Designing a minibinder against adenylylsulfate kinase

The target is adenylylsulfate kinase from Lactobacillaceae, an enzyme of sulfate assimilation. The binder is a small helical protein of 79 residues.

Target sequence: MSKVIVISGLTAGGKTTLIKALAQKLINSKIISFDDYDIDQLPSAPSLGTPLSQTVNQYDITEVVRAVKSARTKFDYVLVDFPFGNRHNSLASLINITVYIKTPLDLLLARQILRDYSTSELTDILDWLKTYIRIARPIFLANEQFVSSSADLILDGSNPLPSKVGSVLKTLQRNKF

Starting binder: MYKPIKPPKNMTEEELEEGMREARRELAILDEQITEAENSGDDSEEAANYLHSLYVYGYSDAKALHALKKELKAKRAAR

Co-folded model of the target and the binder:
């Protein structure tokens, strides 16, 4: 029976690096990445007061679900880079293991600036930092708590890659499979 | 919440500048609303959900503003 492993975490948290390393260790595996499906916008703005659990489920992930269903008939391991862990109802029943990479927010902020603002004017970087403090950080904390609280395995994203890979492989060998 | 009518790549410089003004105006309105909600003293689940929704709207507007600025800079560099 194919094993579907979801890897979640905030942007710049090390998901891609971990998934590639796992795919090298797991024979007959397929990577499916949420970012490949251009799903970043909600179909409509959520009503004010909508709980996070409801907002997450408004993303239309039909194509991701189809890809997972297809891959599980062909591969022994399906590695899914997915931001919502097991919190999206359309995918949840297909998931065998949810891994959350919990990377310190200060490290994430530094990586995001280096990645996205490396050629930006200083005033643009300062404006982003104000937005981060005022708006983005509360969202990131809420999403982290919501998604990670149902994960089967939480990794410290600052730990060395071999340690993180080892923890996932050890979890795959336990009674969850 | 600011919603661009078309992708920034398809906008003229004038449309990009107008979109940026609109996004900044929405962000200023949201900043006042967020301040009121944060200072309300209401710690109910309903108040927390409302405040979180304001943050989500603000983040969406900030991302849109960034995309418009980036495209405007790209168009000006290409002239």
């Amino acid at each position: 029976m194919s094993k579907v492993i979801v890897i979640s975490g905030l942007t710049a948290g090390g998901k891609t690096t971990l998934i590639k390393a796992l795919a090298q260790k797991l024979i007959n595996s397929k990577i499916i990445s949420f970012d490949d499906y251009d799903i970043d916008q909600l179909p409509s703005a959520p009503s004010l007061g909508t709980p996070l659990s409801q907002t997450v489920n408004q993303y239309d992930i039909t194509e991701v679900v189809r890809a997972v269903k297809s891959a599980r008939t062909k591969f022994d391991y399906v590695l899914v880079d997915f931001p919502f862990g097991n919190r999206h109802n359309s995918l949840a029943s297909l998931i065998n293991i949810t891994v959350y990479i919990k990377t310190p927010l200060d490290l994430l902020l530094a990586r995001q600036i280096l990645r996205d603002y490396s050629t930006s004017e200083l005033t643009d970087i300062l404006d982003w930092l104000k937005t981060y403090i005022r708006i983005a950080r509360p969202i990131f904390l809420a999403n982290e708590q919501f998604v990670s609280s149902s994960a089967d395995l939480i990794l410290d994203g600052s730990n060395p890659l071999p340690s993180k890979v080892g923890s996932v492989l050890k979890t795959l060998q336990r009674n969850k499979f | 919440m600011y919603k661009p009518i078309k992708p920034p790549k398809n906008m003229t410089e004038e449309e990009l500048e107008e979109g940026m003004r609109e996004a900044r105006r929405e962000l200023a309105i949201l900043d006042e609303q967020i301040t009121e909600a944060e200072n309300s003293g209401d710690d109910s689940e309903e108040a927390a959900n409302y405040l979180h929704s304001l943050y989500v709207y603000g983040y969406s507007d900030a991302k849109a503003l960034h995309a418009l600025k980036k495209e405007l800079k790209a168009k000006r560099a290409a002239r």

The site on the target includes a loop running from Gln41 to Pro51 and a neighbouring helical surface, which carries the charged Asp124 and Arg134 alongside the nonpolar Trp128, Ile135, Pro138 and Ile139. All structures and outcomes here are computed predictions, and none has been tested by experiment. Each variant carries one or more mutations in the binder and is compared with the parent, meaning the best design so far.

Is phenylalanine in place of Tyr2 likely to reinforce the interaction with the target? No, it is likely left as is. The tyrosine has no steady partner, while the phenylalanine lies against the target's Leu42, Ser44, Ala45 and Pro46. The binder's Met1 loses its contact with Ala45, which may offset the gain. The mutation is not kept.

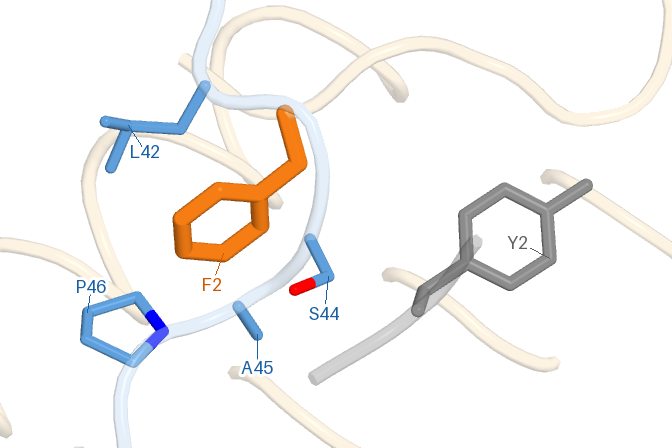
Phenylalanine (orange) in place of Tyr2 (gray, overlaid on the new pose), with the target's Leu42, Ser44, Ala45 and Pro46 in blue. Throughout, dashed lines are the polar contacts of just the one model drawn; the discussion ignores those that don't recur across predictions.

Does isoleucine in place of Val56, in the second helix, damage the interface? No, binding likely holds, and the parent stays. Valine only grazes the target's Ile139, and the longer isoleucine does no more than brush Ile139 and Thr55.

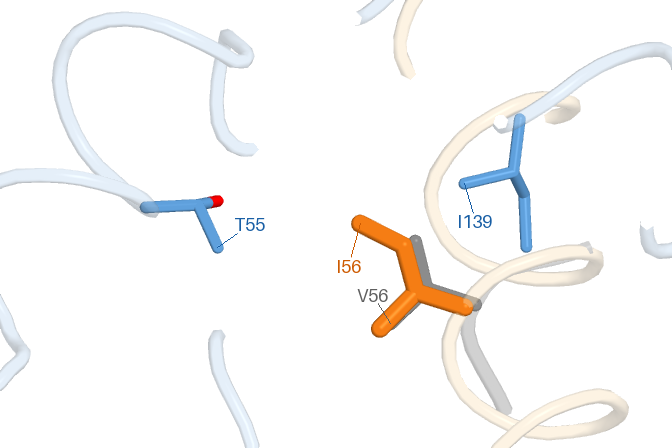
Isoleucine in place of Val56, with the target's Thr55 and Ile139.

Is a variant with lysine in place of Tyr55, arginine in place of Tyr57 and arginine in place of Lys73 a gain or a loss? Seemingly a large loss in predicted binding, and it is discarded. In the parent, Tyr55 rests on the target's Ile135, Pro138 and Ile139, and Tyr57 on its Ala45, Pro46 and Leu48. Charged side chains probably suit these nonpolar surfaces poorly, but the variant cannot be placed reliably on the target, and no single mutation can be blamed.

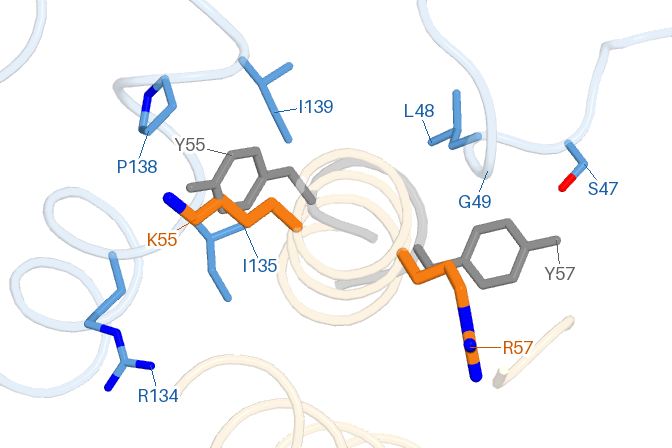
Lysine in place of Tyr55 and arginine in place of Tyr57, with target residues including Leu48, Ile135 and Ile139.

Does glutamine in place of Tyr59, in the second helix, affect binding? It doesn't appear to in the prediction, so the parent stays. The tyrosine lies against the target's Trp128, Ala136, Ile139 and Phe140, whereas glutamine reaches only Ile139. The contacts do not explain why so much packing can be spared.

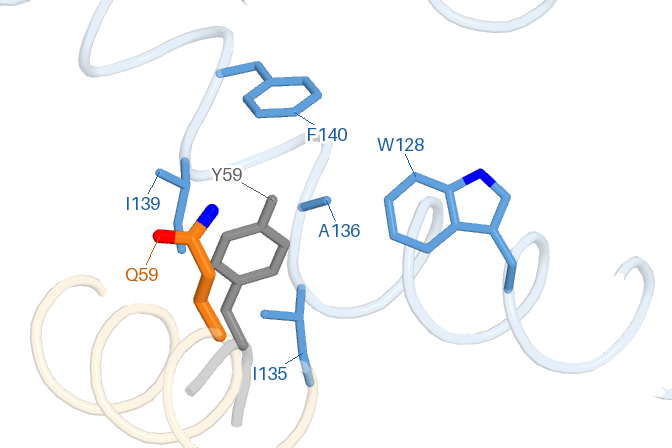
Glutamine in place of Tyr59, with the target's Trp128, Ala136, Ile139 and Phe140.

Would passing over a variant with phenylalanine in place of both Pro4 and His52, and isoleucine in place of Val56, mean missing a better binder? Yes, it is predicted to bind better, and it becomes the parent. Where His52 meets only the target's Leu52, phenylalanine also reaches Ile139 and Ala142, a patch that should suit a nonpolar ring. The binder's Ile56 now settles against the target's Ile139. In the binder's opening loop, Phe4 meets the target's Gln41, while Tyr2 and Lys3 gain hydrogen bonds. Since Ile56 alone makes little difference, the phenylalanines probably contribute, though their shares cannot be separated.

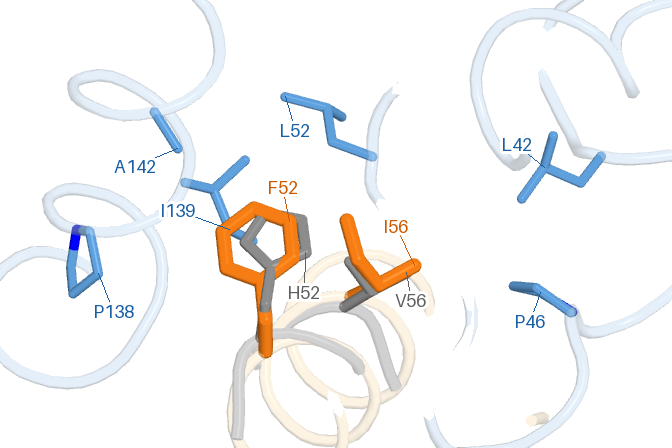
Phenylalanine in place of His52 and isoleucine in place of Val56, with target residues including Leu52, Ile139 and Ala142.

Is lysine in place of Tyr50, in the second helix, likely to strengthen the interaction? No, it likely stays much the same, and tyrosine is retained. Both side chains lean on the target's Leu48, so the hydrocarbon stem of lysine may stand in for the ring.

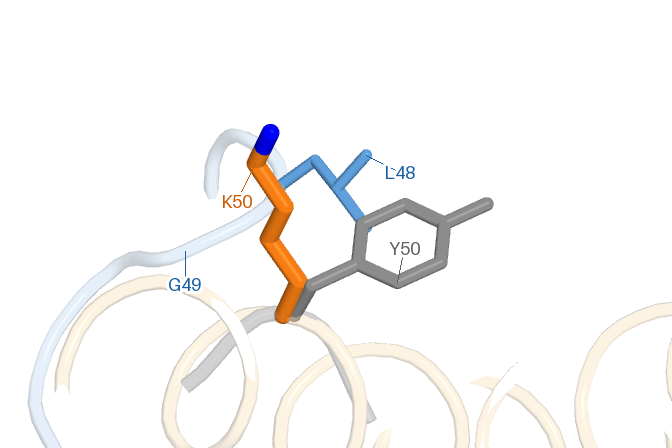
Lysine in place of Tyr50, with the target's Leu48 and Gly49.

On this parent, does phenylalanine in place of Tyr2 harm the interface? No, binding likely holds, and the parent is unchanged. The backbone hydrogen bond from position 2 to the target's Gln41 disappears, as does the contact made by the binder's Phe4, suggesting that neither matters much.

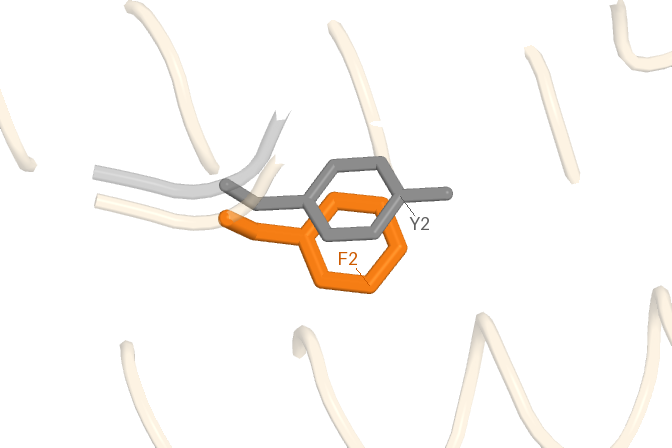
Phenylalanine in place of Tyr2, with no target residue near enough to draw.

Do phenylalanine in place of Asn49, serine in place of Tyr55 and arginine in place of Lys69 add up to a gain or a loss? Seemingly a heavy loss in modelled binding, so none is kept. Position 49 still meets the target's Gly49, and position 69 still pairs with its Asp124. The small serine, however, keeps Ile139 while giving up Ile135 and Pro138 on the target. That lost cover is a plausible cause, although the serine is not tested alone.

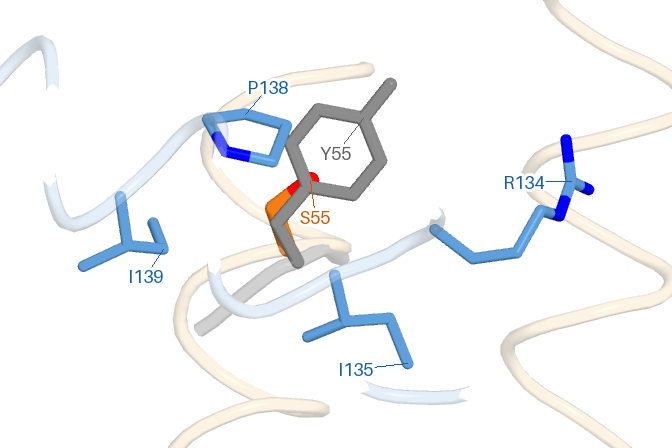
Serine in place of Tyr55, with the target's Arg134, Ile135, Pro138 and Ile139.

Does arginine in place of Lys73, late in the second helix, change how well the binder holds? It doesn't appear to in the prediction, and lysine stays. A hydrogen bond to the backbone of the target's Thr119 gives way to a salt bridge with Asp124, while the binder's opening loop loses contacts. The exchange may be roughly even.

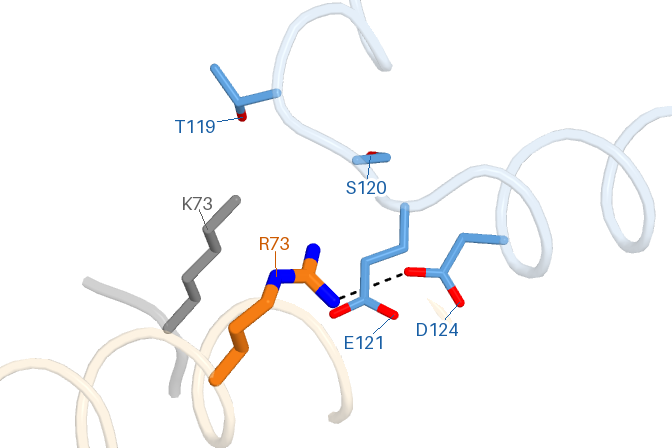
Arginine in place of Lys73, with the target's Thr119, Ser120, Glu121 and Asp124.

Would dropping a variant with glutamate in place of Asn49, tryptophan in place of Tyr50 and phenylalanine in place of Tyr57 mean missing a better binder? No, predicted binding declines steeply, and it is dropped. Positions 49 and 50 keep their partners, and glutamate adds the target's Pro51. Phenylalanine, which lacks tyrosine's hydroxyl, retains the target's Leu48 but loses Ala45 and Pro46, including the hydrogen bond to the Pro46 backbone. This points toward position 57 without isolating it.

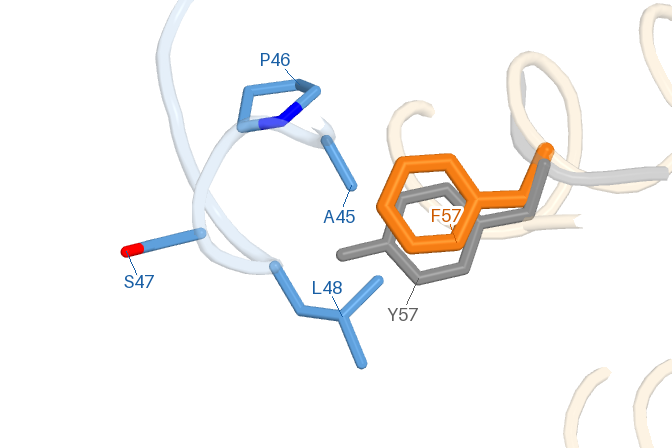
Phenylalanine in place of Tyr57, with the target's Ala45, Pro46, Ser47 and Leu48.

Is the interaction likely to be reinforced by isoleucine in place of Tyr2? No, it is likely unchanged, and the parent stands. Isoleucine only skims the target's Gln41, and the backbone hydrogen bond there is lost at no apparent cost.

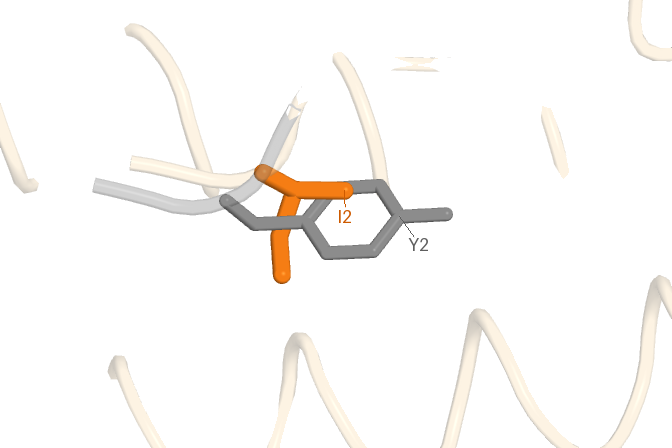
Isoleucine in place of Tyr2, with no target residue close enough to show.

Does phenylalanine in place of Leu54, in the second helix, damage the interface? No, binding likely holds, and leucine is retained. The ring makes fuller contact with the target's Leu48, but the binder's Tyr57 stops packing there and bonds to that residue's backbone instead. The extra bulk may simply redistribute contacts.

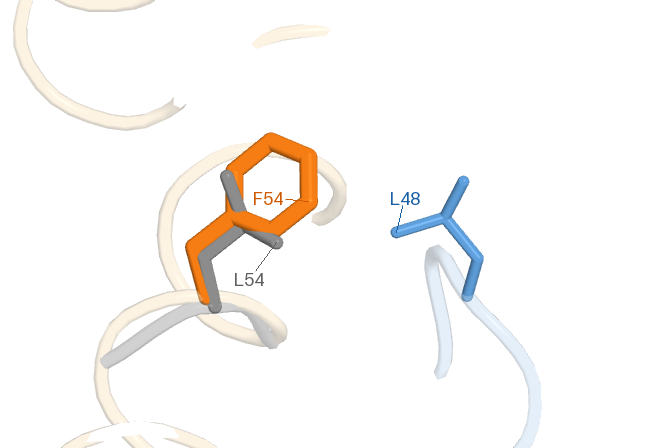
Phenylalanine in place of Leu54, with the target's Leu48.

Is it a gain or a loss to put alanine in place of Met1, aspartate in place of Glu38 and leucine in place of Ala62? Seemingly a large loss in computed binding, so the parent stays. Position 1 leaves the target's Ala45, and the shorter acid at position 38 loses its salt bridge to the target's Arg134. Leucine presses on the target's Asp127 and Thr131, where alanine only grazes Thr131, and the whole binder shifts. The missing bridge or the added bulk could be responsible, but the mutations are not tested separately.

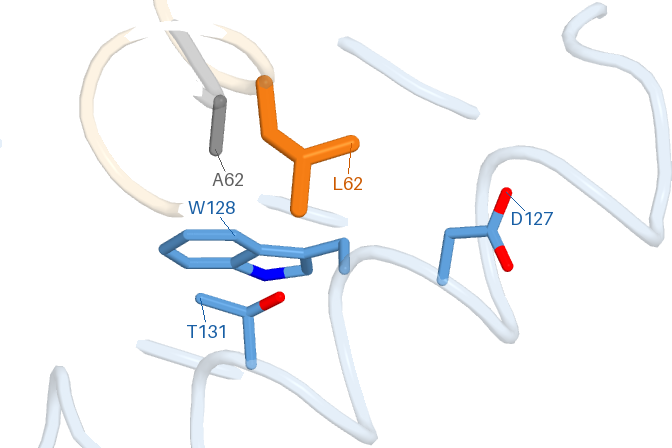
Leucine in place of Ala62, with the target's Asp127, Trp128 and Thr131.

Does aspartate in place of Thr35, in the first helix, affect binding? The prediction suggests not, and threonine stays. Its hydrogen bond to the target's Arg134 becomes a salt bridge. The binder's Asp31 and Glu38 already pair with that arginine, so another acid may have little to add.

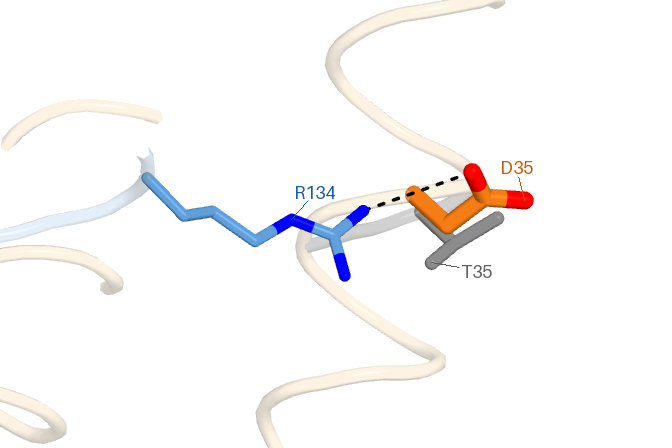
Aspartate in place of Thr35, with the target's Arg134.

Would skipping proline in place of Asp31 mean missing a better binder? No, it is predicted to bind about the same and is not adopted. Proline gives up the salt bridge and backbone hydrogen bond to the target's Arg134. The binder's Thr35 and Glu38, further along the same helix, may be enough to hold the arginine.

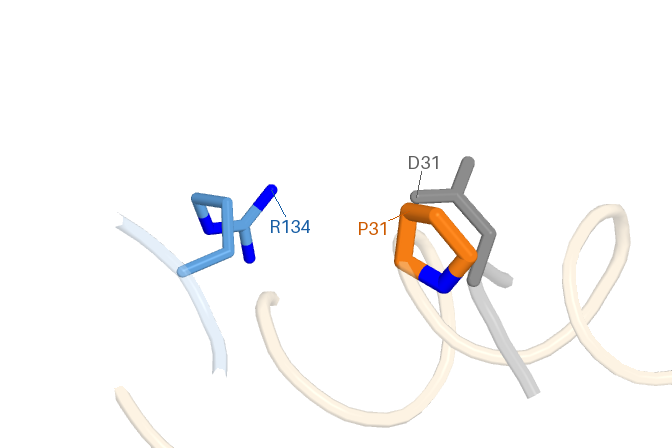
Proline in place of Asp31, with the target's Arg134.

Is valine in place of Tyr2 likely to reinforce the interaction? No, it is likely left as is, and so is the parent. Valine loses the bond to the target's Gln41 and finds no steady partner, which fits a position that contributes little.

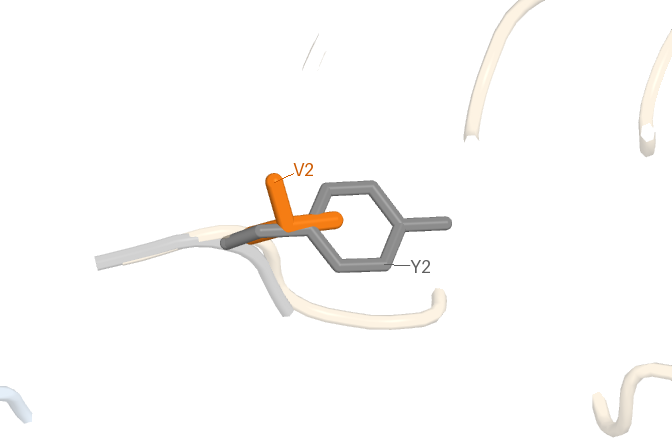
Valine in place of Tyr2, with no target residue within drawing range.

Does tyrosine in place of Gly58, in the second helix, damage the interface? No, it likely benefits binding, and this variant becomes the parent. Glycine has no side chain and hardly reaches the target's Ile135, whereas tyrosine lies against both Thr131 and Ile135. The ring probably fills unused space, outweighing a few contacts lost elsewhere. The binder's His66 also gains a hydrogen bond to the backbone of the target's Asp116.

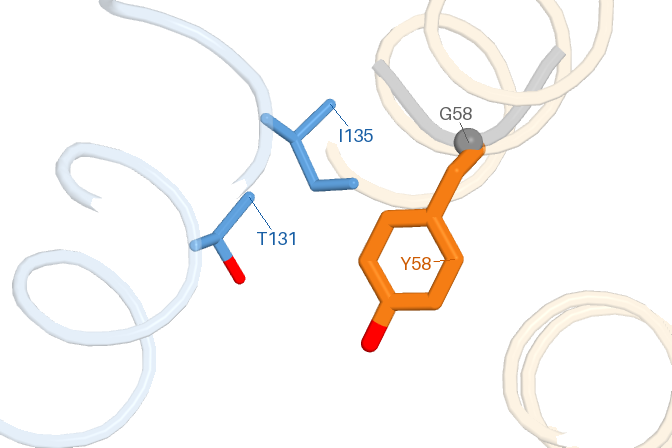
Tyrosine in place of Gly58, with the target's Thr131 and Ile135.

Is glutamate in place of Tyr57 a gain or a loss? Seemingly a severe loss in predicted binding, and it is rejected. Tyrosine lies along the target's Ala45, Pro46 and Leu48 and hydrogen bonds to the Pro46 backbone. Glutamate makes no steady contact, and the binder shifts position. A carboxylate can neither match the ring's nonpolar surface nor donate a hydrogen bond to a backbone carbonyl, which probably explains the result.

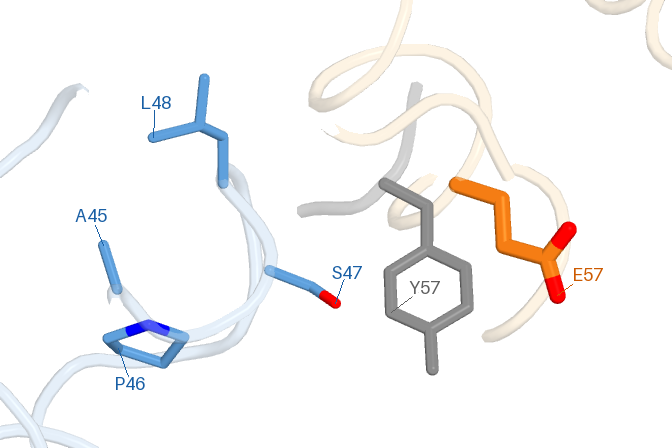
Glutamate in place of Tyr57, with the target's Ala45, Pro46, Ser47 and Leu48.

The best design overall carries phenylalanine in place of Pro4 and His52, isoleucine in place of Val56 and tyrosine in place of Gly58. It is predicted to bind far better than the starting design, and its interface is modelled with confidence.

Final binder: MYKFIKPPKNMTEEELEEGMREARRELAILDEQITEAENSGDDSEEAANYLFSLYIYYYSDAKALHALKKELKAKRAAR

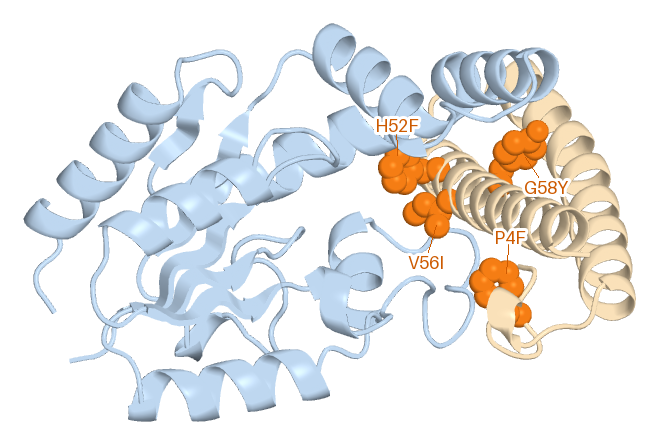
The final complex, with the target in pale blue, the binder in pale orange and the side chains that differ from the start as orange spheres.

Against this target, the predictions favor a second helix rich in aromatic side chains. Tyrosine at position 57 offers the target's loop both a ring and a hydrogen bond, while tyrosine at 55 covers its Ile135, Pro138 and Ile139. Every variant that replaces either fares far worse, although only position 57 is tested alone. Tyrosine at 58 improves predicted binding by itself, and phenylalanine at 52 belongs to a favorable combination with Phe4 and Ile56. On the first helix, the favored design meets the target's Arg134 with acidic and hydrogen-bonding side chains, including Glu38.

The predictions argue against a charged side chain at 57 and, less directly, against phenylalanine there, a small or charged residue at 55, and the combination of alanine at 1, a shorter acid at 38 and more bulk at 62. Binder positions 2, 31, 35, 50, 54, 59 and 73 tolerate the single mutations tried, with no clear predicted benefit from any of them.